Client: The target is a bacterial polymerase nucleotidyl transferase domain-containing protein.

Target sequence: MRREQVMTVLGSYFEEIRRRFGVVSLRLFGSVARDEAVSASDIDILVDFGGPAGFSQYMDLLFFLEGLLGGSVDLVTVRGLRDELREDIQREAIRVA

Starting nanobody: QVQLQESGGGLVQPGGSLRLSCAASGFTFDDIDMYWVRQAPEKGLEWVSTIFDEDGIPYYKDSVKGRFTVSRDNAKNTLYLQMNSLKPEDAAQYYCAKMERRGGGYSANTRSRGQGTQVTVSS

Predicted starting complex, target first:
């Protein structure tokens, strides 16, 4: 999926995502956010749960997003964000809502 | 080289029980977190349960909590899912998979999953 398609789908479902999974925000980053994705590219998503997240909450969201987007999703939490990725995300991430 | 083989599916009545097995080879089973997913007709993959490595700490999707029990026998390189009080909505192809870490999270990469085992709950 291209950046515009991903943003539209996530935006359309964001209220359900917030309600069902306790999500505060979603951001798109990586090659899809840069509009440089090829067909095999993972869809890189940063999620903020607004605090500590339960494992089942995280796993439920991950599989929901893969089904919704029809592709491989790499789901990263704000609390779990590694230092070496932080600069790239701050520069390129696009907030869905 | 990674090989996972699910078994134990079948036809049961609502309220019945089944025990699924997942025989693993080609990797060090003790060091790997494992999970179960399922796929109903016309639906995507749904996470069911995860069990962390030798600590054996289990996690469950809310809809199966209290009915399903995941376990592992590291001596036999085998993952299990005991399914009790089965409901029609539990009917699906069940797969086991090894969980992969990526960045600050996990990946739902099911390419290393087995062939699956069918669970059918009679109407």
């Amino acid at each position: 999926m291209r950046r515009e398609q991903v943003m539209t789908v996530l935006g359309s479902y964001f209220e359900e995502i917030r309600r069902r999974f306790g999500v505060v925000s979603l951001r798109l980053f990586g090659s899809v956010a840069r509009d440089e994705a090829v067909s095999a590219s993972d869809i890189d998503i940063l999620v903020d749960f607004g605090g500590p997240a339960g494992f089942s909450q995280y796993m439920d969201l991950l599989f929901f997003l893969e089904g919704l987007l029809g592709g491989s999703v790499d789901l990263v939490t704000v609390r779990g964000l590694r230092d070496e990725l932080r600069e790239d995300i701050q520069r390129e991430a696009i907030r869905v809502a | 080289q990674v090989q996972l083989q699910e078994s134990g599916g079948g036809l049961v009545q609502p309220g019945g029980s089944l025990r699924l097995s997942c025989a693993a080879s080609g990797f060090t089973f003790d060091d790997i977190d494992m999970y179960w997913v399922r796929q109903a007709p016309e639906k995507g993959l749904e996470w069911v349960s995860t069990i962390f490595d030798e600590d054996g700490i289990p996690y469950y999707k809310d809809s199966v909590k209290g009915r399903f029990t995941v376990s592992r026998d590291n001596a036999k390189n085998t993952l299990y899912l005991q399914m009790n009080s089965l409901k029609p909505e539990d009917a699906a192809q069940y797969y086991c998979a090894k969980m992969e870490r990526r960045g600050g999270g996990y990946s739902a990469n099911t390419r290393s999953r087995g062939q699956g085992t069918q669970v059918t709950v009679s109407s």

Consultant: The structures and binding effects here may be plausible, but all are computed rather than measured.

Client: Numbering each chain sequentially, do the nanobody substitutions E54D, R102K and G103Y hurt binding?

Consultant: No, they are predicted to help, and this candidate becomes the template. In CDR3, G103 only grazes the target, whereas Y103 lies against target F29, D44, V76 and L85 and forms a backbone hydrogen bond with R82. K102 keeps the salt bridge to target D42 and adds one to D74. Position 54 in CDR2 makes no lasting contact, so the gain probably comes from CDR3.

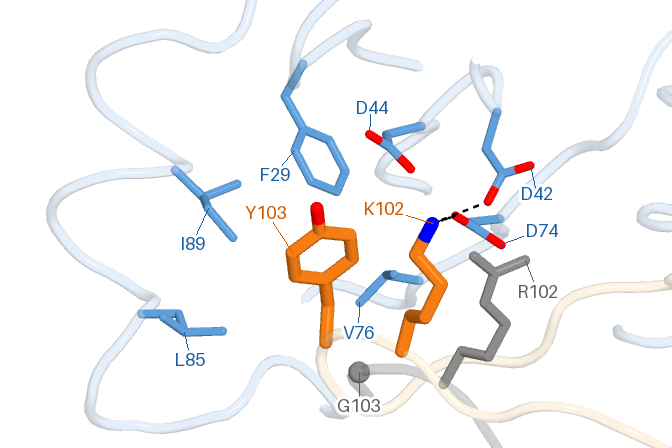
G103Y and R102K, old side chains gray and new ones orange, with target residues including F29, D42, D74 and L85 in blue. In every panel, a dashed line is a polar contact in that particular model; only those that persist from model to model count as bonds in the text.

Client: Do Y35M, Y59M, Y103S and A108Y make the binder stick better?

Consultant: No, predicted binding stays roughly where it was. The methionines take over the tyrosines' packing, position 35 on target F63 and 59 on target F55. S103 loses the ring's contacts, Y108 only brushes target L62, and the pose shifts. These losses don't explain the even result.

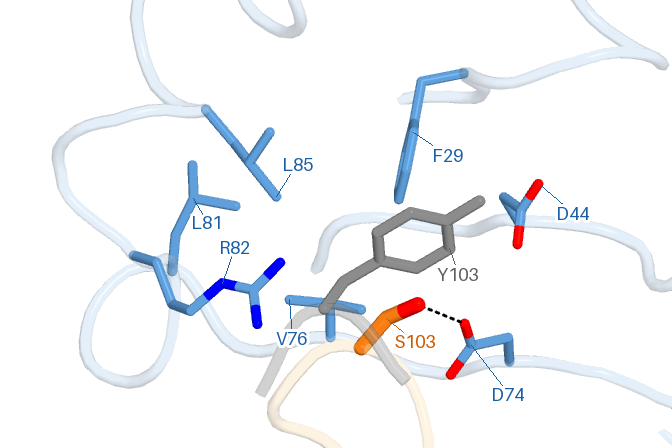
Y103S beside target F29, D44, V76, R82 and L85.

Client: Would a candidate with D53S and K102R outcompete the template?

Consultant: Plausibly not; they look evenly matched in the predictions. Position 53 in CDR2 has no steady partner either way. R102 keeps lysine's salt bridges to target D42 and D74 and adds D44, while binder Y103 stops packing on D44. Either positive side chain seems to suit this acidic patch.

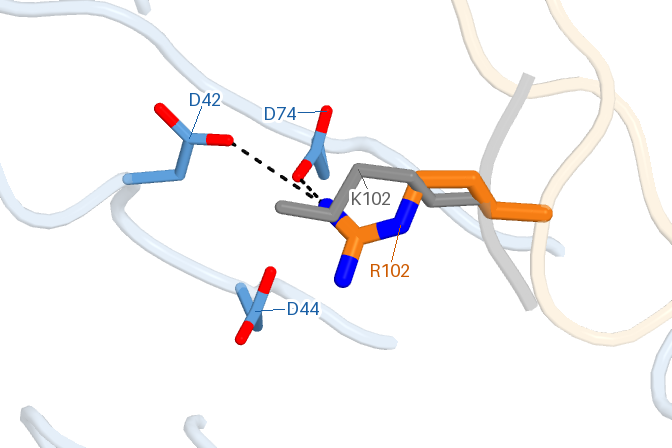
K102R with target D42, D44 and D74.

Client: Are I32Y, D55G and E100D likely to be harmful?

Consultant: No, they are expected to be neutral. These positions, one in each CDR, hold no steady contact before or after, which probably explains the tolerance.

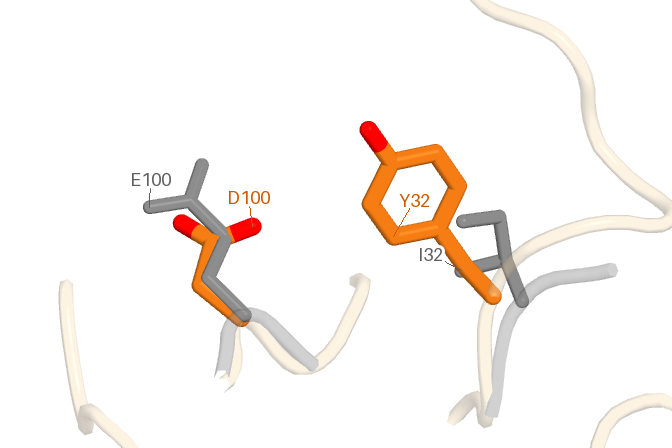
I32Y and E100D, with no target residue near enough to draw.

Client: What's the effect of Y35W, G105M and Y106E?

Consultant: Negative, by prediction, and no reliable pose emerges. In the template, Y106 in CDR3 rests on target Y58, and its backbone hydrogen bonds to Y58 and L75. Replacing that ring with a charge, or enlarging the neighbouring glycine, may unseat the loop.

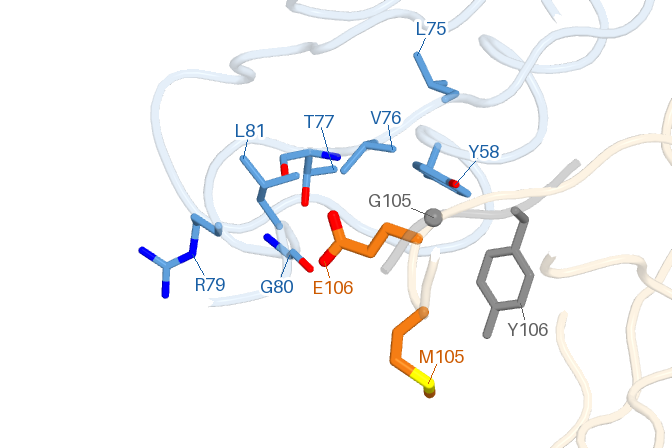
Y106E and G105M laid onto the template's pose, near target Y58, L75 and V76.

Client: Do K102R, G105Y, Y106N and S107R hurt binding?

Consultant: Yes, predicted binding suffers, and the candidate cannot be placed with confidence. K102R is tolerated earlier, so suspicion falls on the other three. They remove a flexible glycine, the ring against target Y58, and a serine that hydrogen bonds to target S72 and D74.

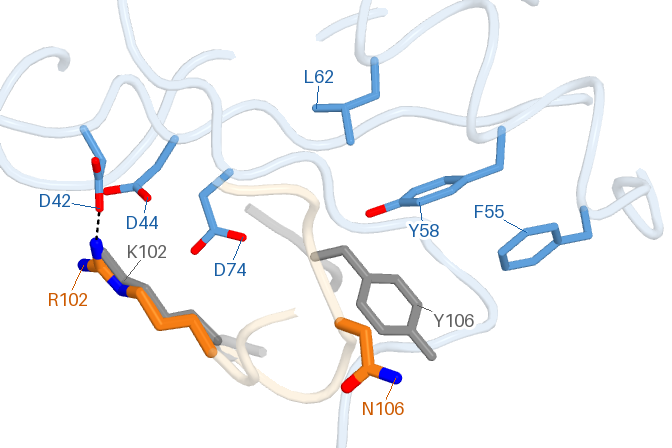
K102R and Y106N with target D42, D74, F55 and Y58.

Client: Do Y35W, Y59K and T110N improve the binder's hold?

Consultant: No, modelled binding is about the same. In CDR1, W35 extends tyrosine's contact with target F63 to M59 and L62, but binder M99 loses its packing on target M59, perhaps an even trade. K59 still leans on target F55, and position 110 remains marginal.

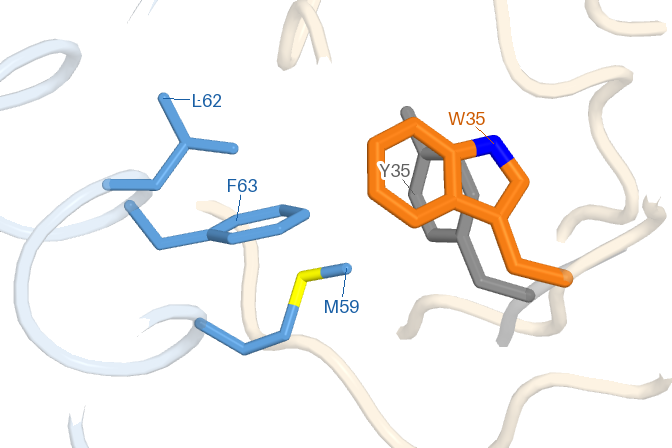
Y35W with target M59, L62 and F63.

Client: Would the M99V and Y103M candidate outcompete the template?

Consultant: No, it is predicted to lose, with no dependable pose. The template's M99 touches target M59, and Y103 covers the patch around target F29 and V76. Valine may be too short, or methionine a poor fit, but the two cannot be separated.

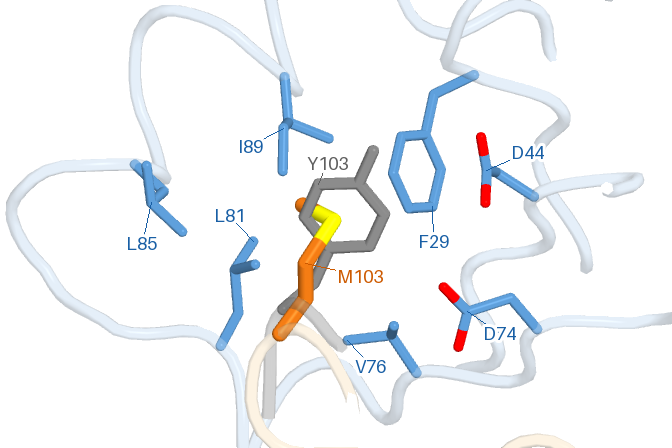
Y103M with target F29, D44, V76 and L85.

Client: Are I32Y, M99L, T110S and R111E likely to harm binding?

Consultant: No, the predicted benefit is large, and this becomes the template. Where T110 only skims target F63, the backbone of S110 hydrogen bonds to target E66, which also gains a salt bridge from framework R113. L99 keeps the contact with target M59, and binder Y106 now also packs against F55 and M59. Y32 and E111 have no steady partners. CDR3 may simply sit better, though no single substitution can take the credit.

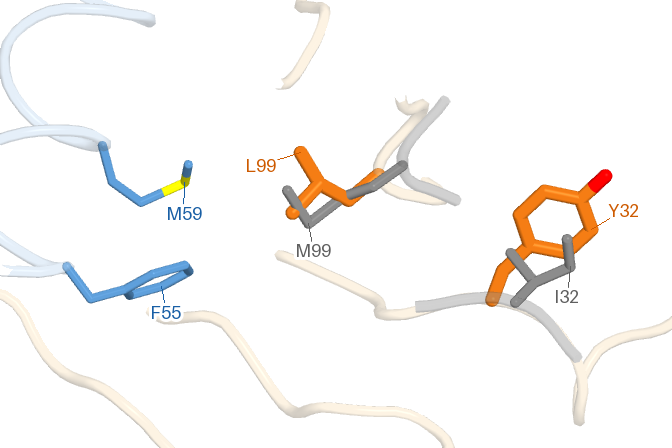
M99L and I32Y, with target F55 and M59.

Client: What's the effect of D53S and G56R?

Consultant: Positive, as computed, so both join the template. Neither CDR2 position steadily touches the target, before or after. Binder Y103 gains packing on target L85, while binder Y60 and K61 lose their bonds to target S56 and D60. The contacts don't account for the improvement.

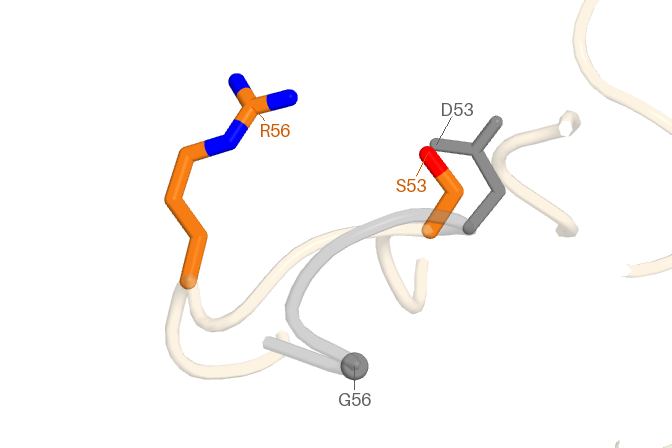
D53S and G56R, with no target residue within drawing range.

Client: Do L99Y, G105P and N109S hurt binding?

Consultant: Yes, badly, according to the prediction. Y99 only grazes target M59, where leucine is packed. S109 leaves target S72 for D42 and D74, and binder Y106 loses its packing on F55 and Y58. A rigid proline at 105 or a bulky ring at 99 could be distorting CDR3.

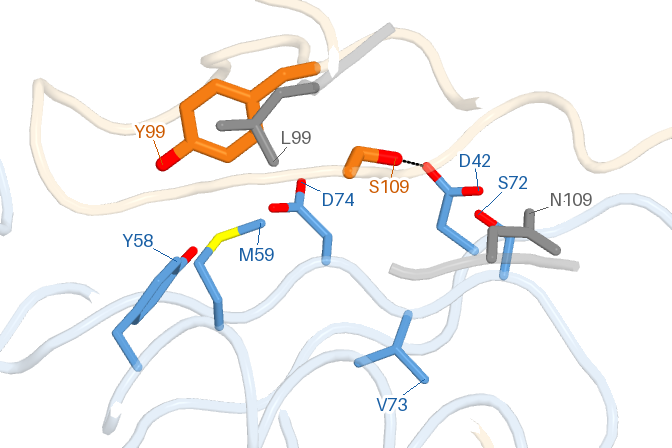
N109S and L99Y, the old binder laid onto the new pose, with target D42, M59, S72 and D74.

Client: Do K102H, Y103E and Y106F make it stick better?

Consultant: No, they make predicted binding far worse. H102, probably mostly uncharged, loses the salt bridges to target D42 and D74. E103 pairs with target R82 but abandons F29, V76 and L85. F106 holds target F55 and Y58 yet loses M59 and the backbone bond to L75. The new charge pair seems poor compensation.

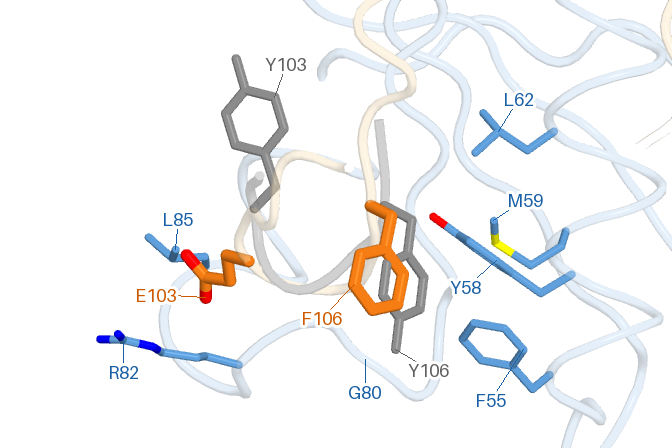
Y103E and Y106F with target F55, Y58, R82 and L85.

Client: Would K102V, A108W, N109R and S110R together beat the template?

Consultant: No, that candidate is expected to lose heavily. V102 cannot form salt bridges, although R109 picks up target D42. The small A108 nestles against target L62, F63 and E66 with a backbone bond to V73; tryptophan keeps only F63. R110 gives up the bond to target E66. So much added bulk may keep this stretch of backbone from lying close.

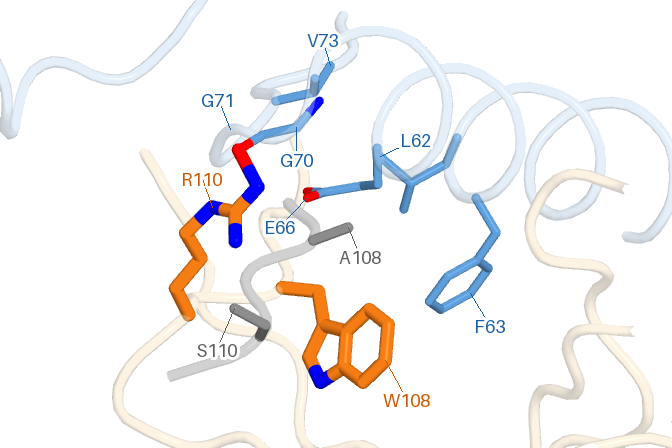
A108W and S110R with target L62, F63, E66, G70 and V73.

Client: Are R56E, K102R, N109D and S110L likely to be harmful?

Consultant: Yes, the predicted harm is large. R102 bridges to target D42 but no longer D74, D109 loses target S72, and L110 trades the hydrogen bond to target E66 for packing. E56 has no steady contact, like the arginine before it. Added negative charge may also be unwelcome near this acidic site.

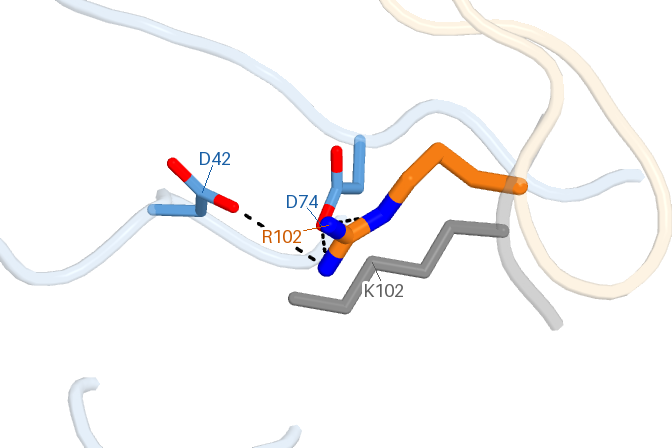
K102R with target D42 and D74.

Client: What's the effect of Y103L and S107N?

Consultant: Negative, and strongly so in the prediction. Of tyrosine's partners, L103 retains only target F29. N107 keeps the bond to target D74 and adds bonds to S72 and V73, but binder K102 loses its D74 bridge and binder Y106 comes off F55 and M59. The extra hydrogen bonds apparently don't repay those losses.

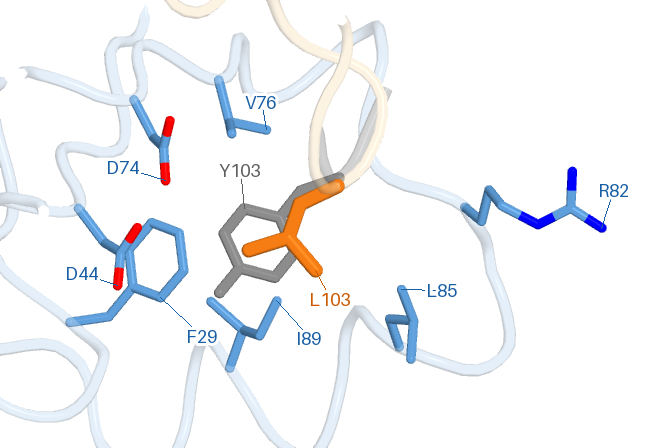
Y103L with target F29, D44, V76 and L85.

Client: Do Y35F, Y59V, Y106I and S107W hurt binding?

Consultant: Yes, computed binding drops sharply. F35 and V59 still meet target F63 and F55. I106 keeps tyrosine's packing partners but lacks the backbone bond to target L75. W107 lies on target D42 and D74, perhaps crowding binder K102, whose D74 bridge disappears.

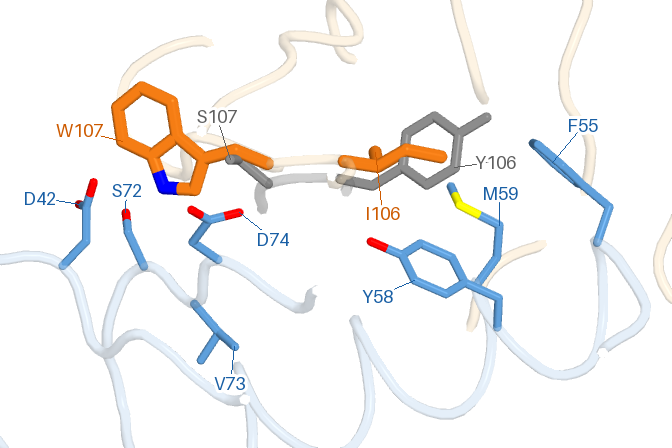
Y106I and S107W with target F55, Y58, D42 and D74.

Client: Do S53D, D55G, Y106I and S110L tighten binding?

Consultant: No, it is predicted to be much weaker. The CDR2 positions have no steady contacts, and this time I106 preserves both packing and backbone bonds, though binder L99 loses target M59. Target E66 loses its hydrogen bond from position 110, its bridge from R113 and its packing with framework L45, which is a plausible cause.

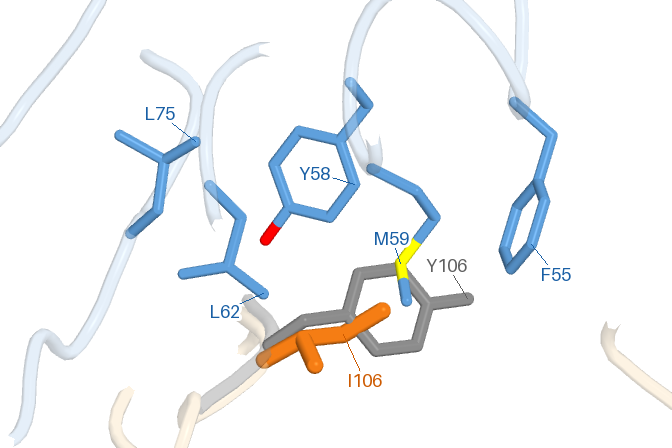
Y106I with target F55, Y58, M59, L62 and L75.

Client: Would a candidate with K102A, Y103W and S110H outcompete the template?

Consultant: No, the prediction is that it would lose. W103 covers tyrosine's patch and reaches target I89, though without the backbone bond to R82, and H110 keeps the bond to target E66. A102 forfeits the salt bridges to target D42 and D74, a likely cost, and binder Y106 slips off F55 and M59.

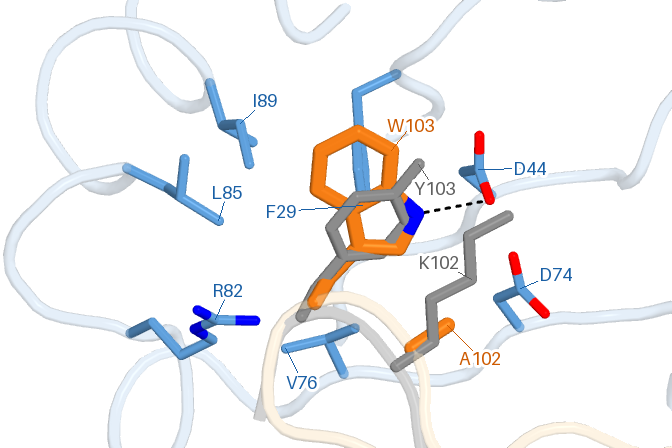
Y103W and K102A with target F29, D44, D74 and I89.

Client: Are Y35V, G105I and Y106E likely to be harmful?

Consultant: Yes, very harmful, as modelled. V35 still touches target F63, but I105 only brushes G80, and E106 leaves target F55, Y58 and M59 for T77 and G80. Binder S107 loses its bond to target D74. Glutamate probably suits that hydrophobic face poorly, and losing the glycine may also reroute the loop.

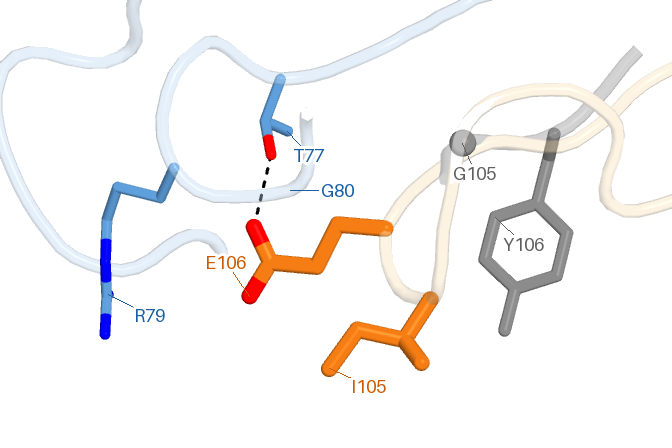
Y106E and G105I, the old binder laid onto the new pose, with target T77, R79 and G80.

Client: Which design comes out best overall?

Consultant: The template carrying I32Y, D53S, E54D, G56R, M99L, R102K, G103Y, T110S and R111E. It is predicted to bind far better than the starting nanobody, with a confidently modelled interface.

Its sequence: QVQLQESGGGLVQPGGSLRLSCAASGFTFDDYDMYWVRQAPEKGLEWVSTIFSDDRIPYYKDSVKGRFTVSRDNAKNTLYLQMNSLKPEDAAQYYCAKLERKYGGYSANSESRGQGTQVTVSS

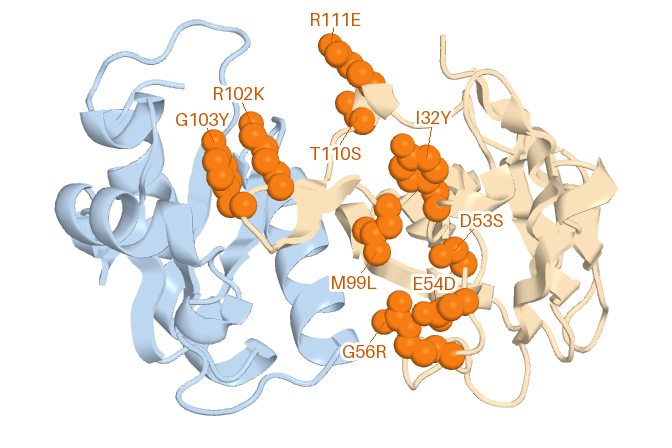
The whole final complex, target pale blue and binder pale orange, with side chains that differ from the start as orange spheres.

Client: What does this target want from a binder?

Consultant: The predictions favor hydrophobic cover for the target helix bearing F55, M59 and F63. Binder Y35, V37, L45, W47, T50, F52 and Y59 supply it, with some freedom at 35 and 59, joined by leucine at 99 and tyrosine at 106.

For the target's acidic D42 and D74, they favor a positive residue at 102, with serine at 107 bonding to D74. Tyrosine at 103 covers target F29, V76 and L85, although one candidate with serine there holds level. Small residues at 108 and 110 go with backbone hydrogen bonds to target V73 and E66, and binder R113 adds a salt bridge to E66.

The predictions argue against removing the charge at 102, replacing G105 or Y106, and crowding 107 or 110. Those substitutions always come alongside others, so each warning is an inference. New contacts seem to count for little when they come at the expense of CDR3's existing fit.